Student: How can a binder cover a site where aromatic and aliphatic side chains lie among so many acidic ones? The target is a bacterial ABM domain-containing protein.

Target sequence: MVIELLRFKVTPELRENYIQKDAEIWTTALAKYPGFLGKEVWINPHNTTEVIFIVRWETKEQWQAIPQADLQAIEKNFAQAFGDNYELLELAEYQVRKFAN

Starting minibinder, 63 residues: SSHLRRLVIMAARGDGADAARQIEAIVERRIRERGIESEEEIPALVLEAYREVRAELERERRQ

The two are predicted to dock like this:
């Protein structure tokens, strides 16, 4: 299992709309692809500007197999639905160690 | 490659296709210049390039 971590800074007034548009557009679209295991959204109780996306994929190959044109179309829809008042703070990838059943 | 393009698209969410292309071009150039061969280094390069492109866009808006 692999994890993609994205940390963003967004104005507090836009945070809930940002989370809602991400779920409606990005999460909904990604959930249609093989290997999508889910997405969590984390907020920081001590910093109301932060939103963290935790995206889980079964394998790195499945995650990398999403057609680039599809990703570009999703991004275009998201850009039209939400403003640009946010900033990427962190981008990271992790591999989860698997355990026997 | 497709991994770099995917990371750039995710990083530039809402900044538009032009910003994504600029970030990708910067990262590709730096991969060549620095001799980077490991995919593990790519997320840090994407974040580095994103911060620079974002700072330029901020300056242009103030002009």
């Amino acid at each position: 299992m692999v994890i993609e971590l994205l940390r963003f800074k967004v104005t507090p007034e836009l945070r809930e709309n940002y989370i809602q548009k991400d779920a409606e557009i990005w999460t909904t679209a990604l959930a249609k692809y093989p290997g999508f295991l889910g997405k969590e959204v984390w907020i920081n109780p001590h910093n109301t500007t932060e939103v963290i996306f935790i995206v889980r994929w079964e394998t790195k190959e499945q995650w990398q197999a999403i057609p680039q044109a599809d990703l570009q179309a999703i991004e275009k829809n998201f850009a039209q639905a939400f403003g640009d008042n946010y900033e990427l703070l962190e981008l990271a990838e992790y591999q989860v160690r698997k355990f026997a059943n | 490659s497709s991994h770099l393009r995917r990371l750039v698209i995710m990083a530039a969410r809402g900044d538009g296709a032009d910003a994504a292309r600029q970030i990708e071009a910067i990262v590709e150039r730096r991969i060549r210049e620095r001799g980077i061969e490991s995919e593990e280094e790519i997320p840090a390069l994407v974040l580095e390039a994103y911060r620079e492109v974002r700072a330029e866009l901020e300056r242009e808006r103030r002009q």

Tutor: It has to bury the greasy groups while leaving the carboxylates with water or polar partners. Every effect on binding here is estimated from modeled structures, with no experimental test.

Student: What does H3E do in the binder's first helix?

Tutor: Predicted stability is about unchanged. His3 rests against target Lys60, Trp63 and Gln64 and hydrogen-bonds to Gln64 and Glu93. Glu3 instead forms a salt bridge with Lys60, perhaps offset by repulsion from Glu93. His3 stays.

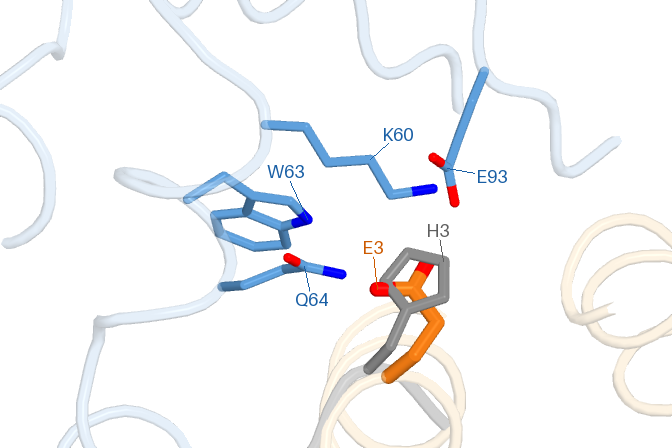
H3E beside target Lys60, Gln64 and Glu93, with the old side chain gray, the new one orange and target residues blue. Throughout, dashed lines are the polar contacts of just the one model drawn; the text follows the consensus of the predictions, so the two can differ.

Student: And R13P, further along that helix?

Tutor: It is predicted to be neutral. Arg13 pairs with target Asp22 and lies against Trp26 and Tyr86, though near the positive Lys39. Proline only grazes target Glu75 and Asp84, so the contacts don't readily explain the tie.

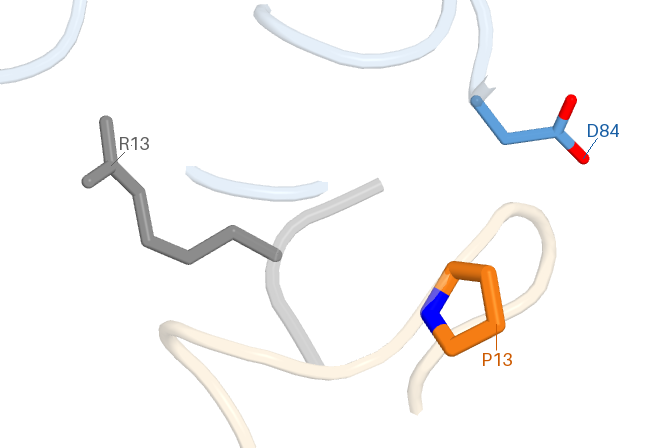
R13P near target Asp84, with the old binder overlaid on the new pose.

Student: What about R13F?

Tutor: Again, predicted stability hardly moves. Phenylalanine loses the salt bridge but keeps contact with target Trp26 and the backbone hydrogen bond to Tyr86. Arg13 stays.

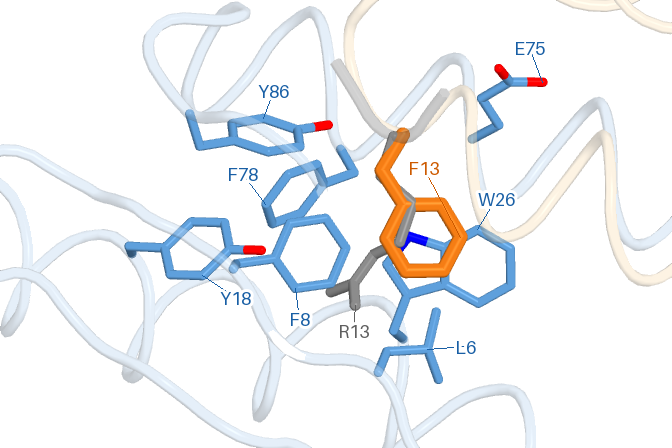
R13F among target Trp26, Glu75 and Tyr86.

Student: How does G16H fare?

Tutor: It makes no appreciable predicted difference and is set aside. Neither residue at this loop position steadily touches the target.

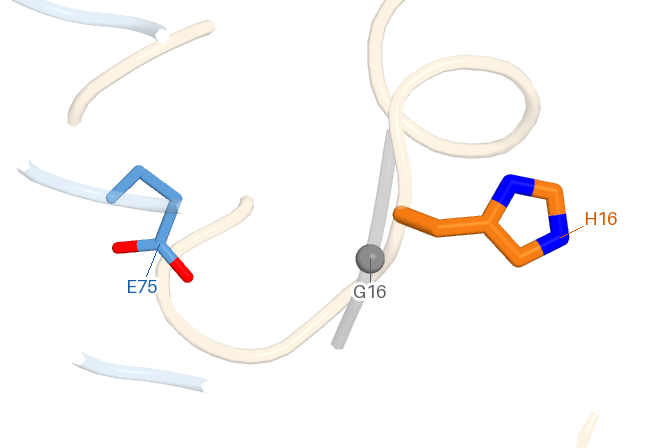
G16H with target Glu75.

Student: What happens with I9L/A20Q?

Tutor: This mutant is predicted to stabilize the complex and becomes the best design so far. Leu9 meets the same target residues as isoleucine, Trp26, Leu71 and Gln72, while Gln20 in helix 2 brushes target Glu75. Leucine generally suits helices better than isoleucine, but neither replacement can be credited alone.

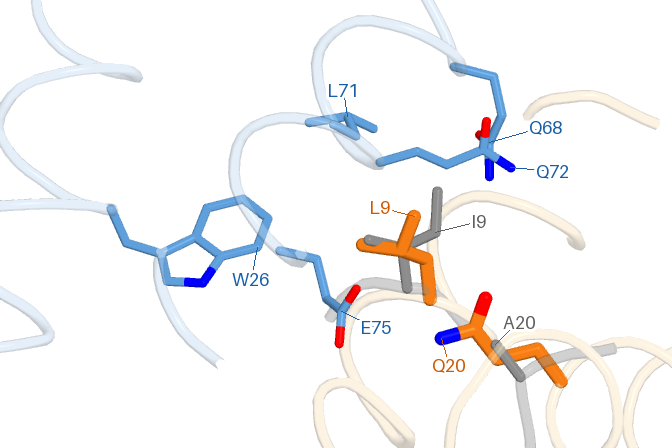
I9L/A20Q with target Trp26, Leu71, Gln72 and Glu75.

Student: Building on that, what does P43R do in helix 3?

Tutor: The complex is predicted to be about as stable, so Pro43 stays. Arginine keeps the packing against target Leu91 and Glu93 and adds salt bridges to Glu4 and Glu93. However, binder His3 loses its hydrogen bond to Glu93 and binder Glu39 approaches that carboxylate, which may cancel the gain.

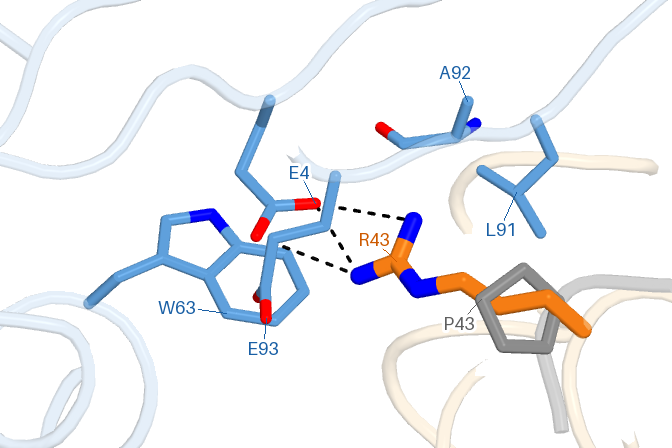
P43R beside target Glu4, Leu91 and Glu93.

Student: And R5D/R13P?

Tutor: The pair is predicted to destabilize the complex and is dropped. Asp5 in helix 1 settles against target Gln68, while Pro13 gives up arginine's contacts with target Asp22 and Glu75. Binder Asp15 also nears target Asp84, a like charge. Either replacement could be responsible.

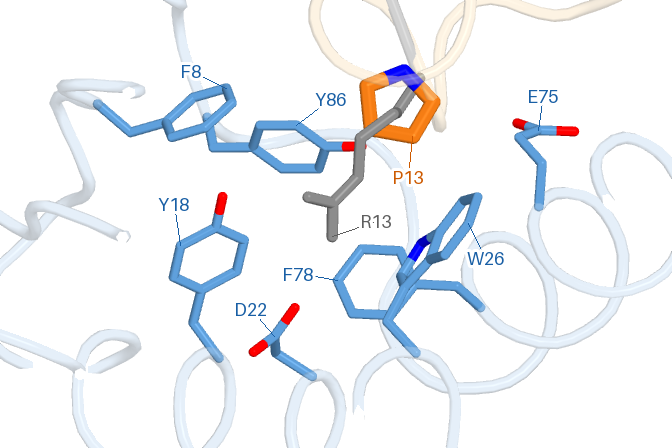
R13P among target Asp22, Trp26, Glu75 and Tyr86.

Student: What does R13F do in this background?

Tutor: Now it is predicted to destabilize the complex. Arg13 pairs with target Asp22 and touches Trp26, Glu75 and Tyr86. Phenylalanine cannot be placed reliably, so its contacts are uncertain.

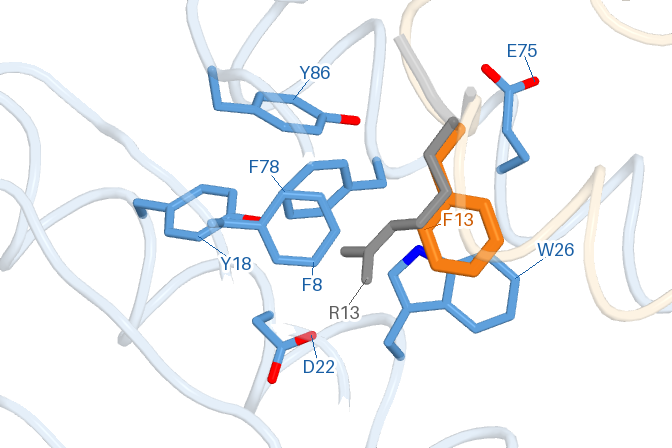
R13F with target Asp22, Trp26 and Tyr86.

Student: What about D15L, at the end of helix 1?

Tutor: Stabilization is predicted, and Leu15 is carried forward. Neither side chain has a steady target partner, so contacts don't explain it. Removing a negative charge near an acidic surface is one possible reason.

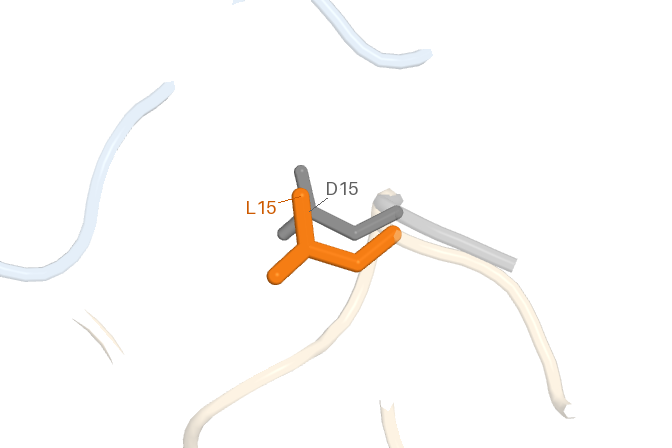
D15L, with no target residue close enough to draw.

Student: With Leu15 in place, how does R13P fare?

Tutor: It is predicted to destabilize the complex. Arginine's salt bridges to target Asp22 and Glu75 disappear, and binder positions 9 and 13 both lose touch with target Trp26.

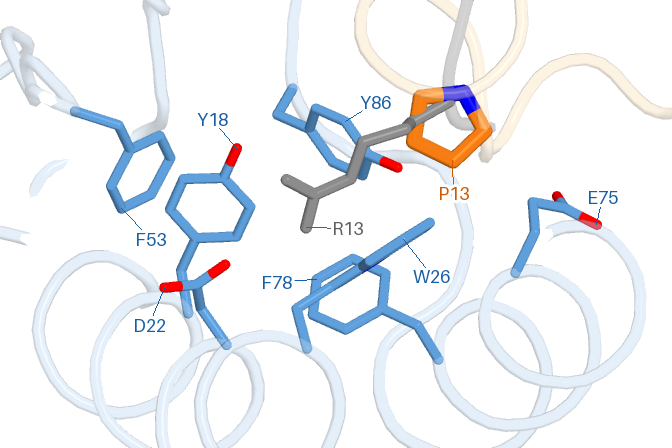
R13P beside target Asp22, Trp26 and Glu75.

Student: And P43R here?

Tutor: The prediction is again neutral, and proline stays. The salt bridges to target Glu4 and Glu93 return, but binder His3 and Leu7 lose their contacts with Glu93. The replacement seems to trade interactions.

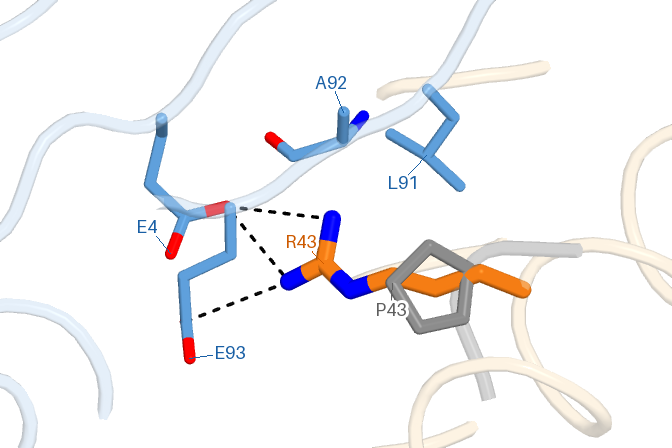
P43R with target Glu4, Leu91, Ala92 and Glu93.

Student: What does Y50G do in helix 3?

Tutor: This mutant is predicted to destabilize the complex. Tyr50 lies across target Glu87 and Leu88 and hydrogen-bonds to the Leu88 backbone. Glycine has no side chain to reach that strand and may also loosen the helix.

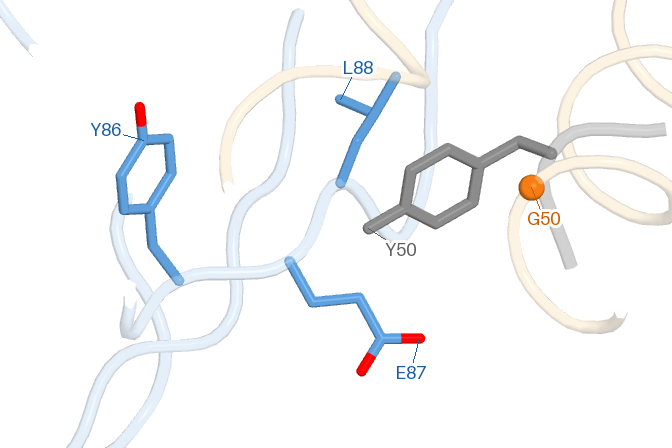
Y50G beside target Tyr86, Glu87 and Leu88.

Student: How about R13E?

Tutor: A large destabilization is predicted. Glu13 hydrogen-bonds to target Trp26 and touches Glu75, Phe78 and Tyr86, but the salt bridges to Asp22 and Glu75 are gone. A negative charge probably fits poorly near those acids, however well it packs.

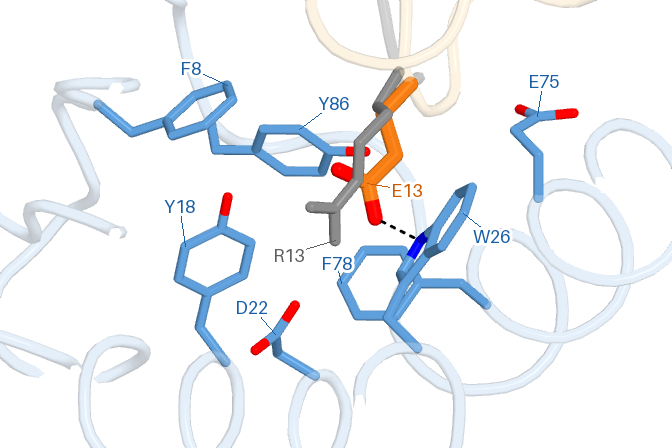
R13E among target Asp22, Trp26, Glu75 and Phe78.

Student: And next door, G14H?

Tutor: It is predicted to stabilize the complex and joins the best design so far. Gly14 offers only a backbone hydrogen bond to target Glu75. Histidine reaches target Asp84 and Tyr86 and hydrogen-bonds to the Tyr86 backbone. That plausibly outweighs the losses elsewhere, including binder Leu9's contact with target Trp26.

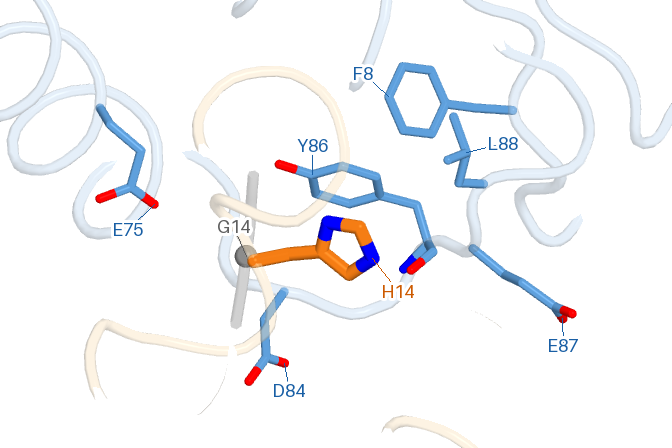
G14H with target Glu75, Asp84 and Tyr86.

Student: What does R13P do alongside His14?

Tutor: It is predicted to destabilize the complex greatly. Arg13 now touches target Trp26 and Glu75 and hydrogen-bonds to Tyr86, whereas proline keeps only Glu75.

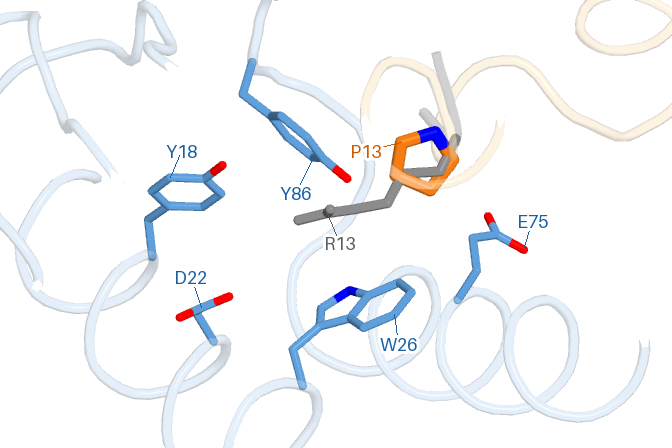
R13P near target Trp26, Glu75 and Tyr86.

Student: And R13Y?

Tutor: Here too the predicted destabilization is large. Despite its ring and hydroxyl, tyrosine touches only target Glu75, suggesting that bulk cannot stand in for arginine's flexible reach in this background.

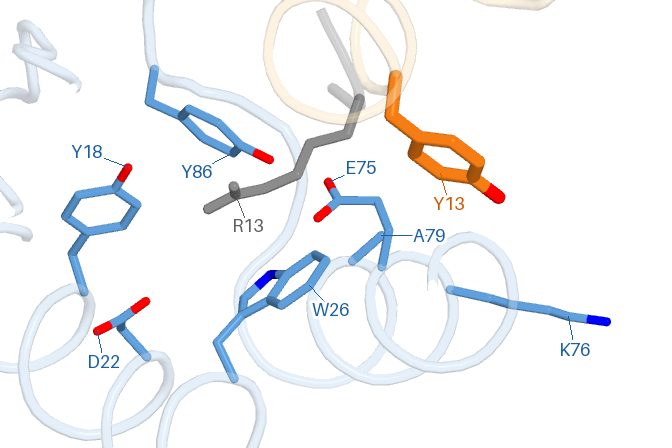
R13Y with target Trp26, Glu75 and Tyr86.

Student: What happens with L9F?

Tutor: This replacement is predicted to stabilize the complex and is kept. Leu9 by now touches only target Leu71 and Gln72. Phenylalanine holds both and extends to Trp26 and Glu75, so its larger ring probably fills the space better.

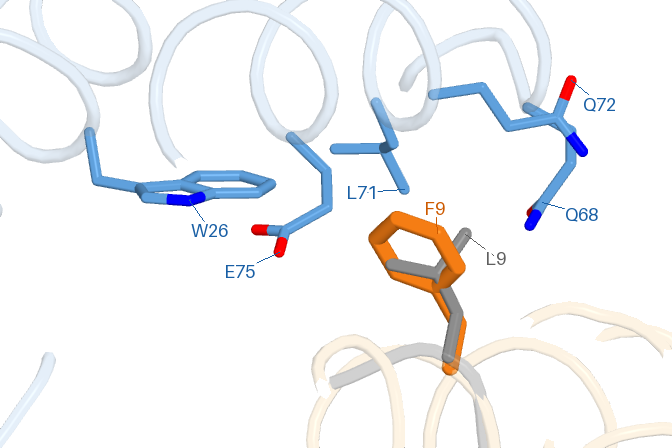
L9F among target Trp26, Leu71, Gln72 and Glu75.

Student: How does H3E/R54K fare?

Tutor: Destabilization is predicted, so the pair is dropped. Glu3 gains a salt bridge to target Lys60 but swaps a hydrogen bond with Glu93 for a close like charge. In helix 3, Lys54 still touches target Glu87, yet loses arginine's salt bridge to it and hydrogen bond to the Tyr86 backbone. H3E alone is neutral in the starting design, which hints at R54K, but the background differs.

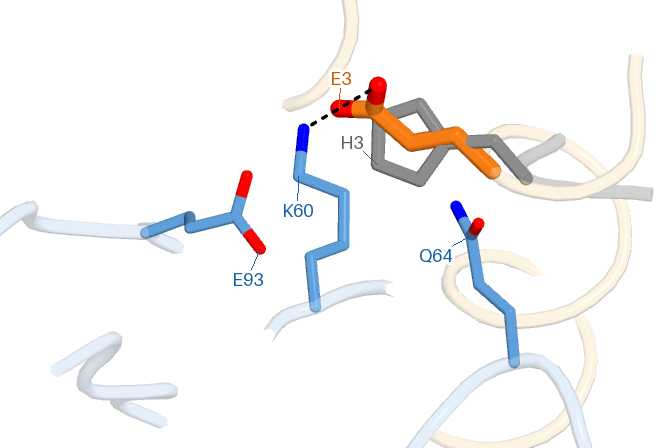
H3E beside target Lys60, Gln64 and Glu93.

Student: And R13P with Phe9 present?

Tutor: It is predicted to destabilize the complex. Proline still touches target Glu75, but the salt bridge to it is lost, and both position 13 and binder Met10 come away from target Trp26.

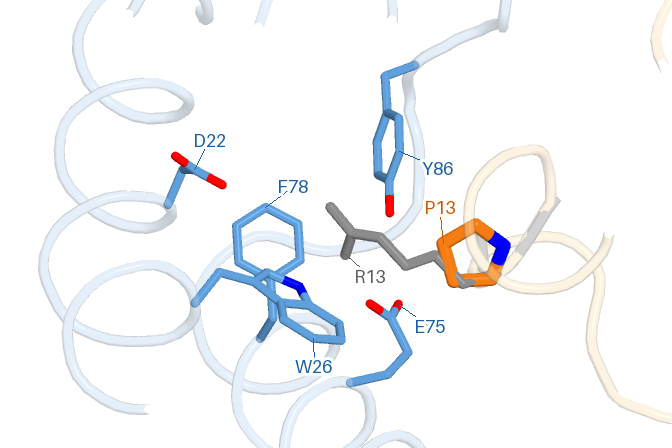
R13P with target Trp26, Glu75 and Phe78.

Student: Which design comes out best overall?

Tutor: The mutant carrying I9F/G14H/D15L/A20Q, which is predicted to form a far more stable complex than the starting design, with a confidently modeled interface.

Final sequence: SSHLRRLVFMAARHLGADAQRQIEAIVERRIRERGIESEEEIPALVLEAYREVRAELERERRQ

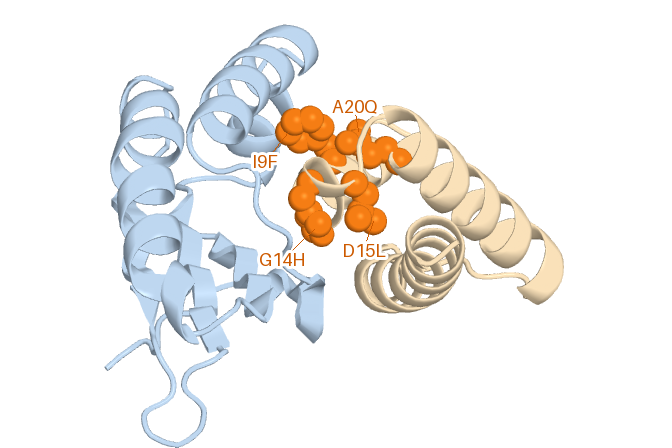
The final complex, with the target pale blue, the binder pale orange and side chains that differ from the start as orange spheres.

Student: So what does this target want from a binder?

Tutor: On helix 1, the predictions favor an aromatic ring at position 9 against target Trp26 and Leu71, arginine at 13 spanning Trp26 and Glu75, and histidine at 14 bonding to the Tyr86 backbone. They also prefer leucine to aspartate at binder position 15, without direct contact.

On helix 3, they favor Tyr50, and less certainly Arg54, both hydrogen-bonding to the target's backbone. Binder Met10 covers target Trp26 and Trp63, and binder Leu7, Val46 and Leu47 cover the target's strand leucines, though none of these four is varied.

The predictions argue against glycine at binder position 50 and against replacing Arg13, which is tolerated only in the starting design. Extra salt bridges from position 43 bring no predicted gain, so weigh each new contact against those it displaces.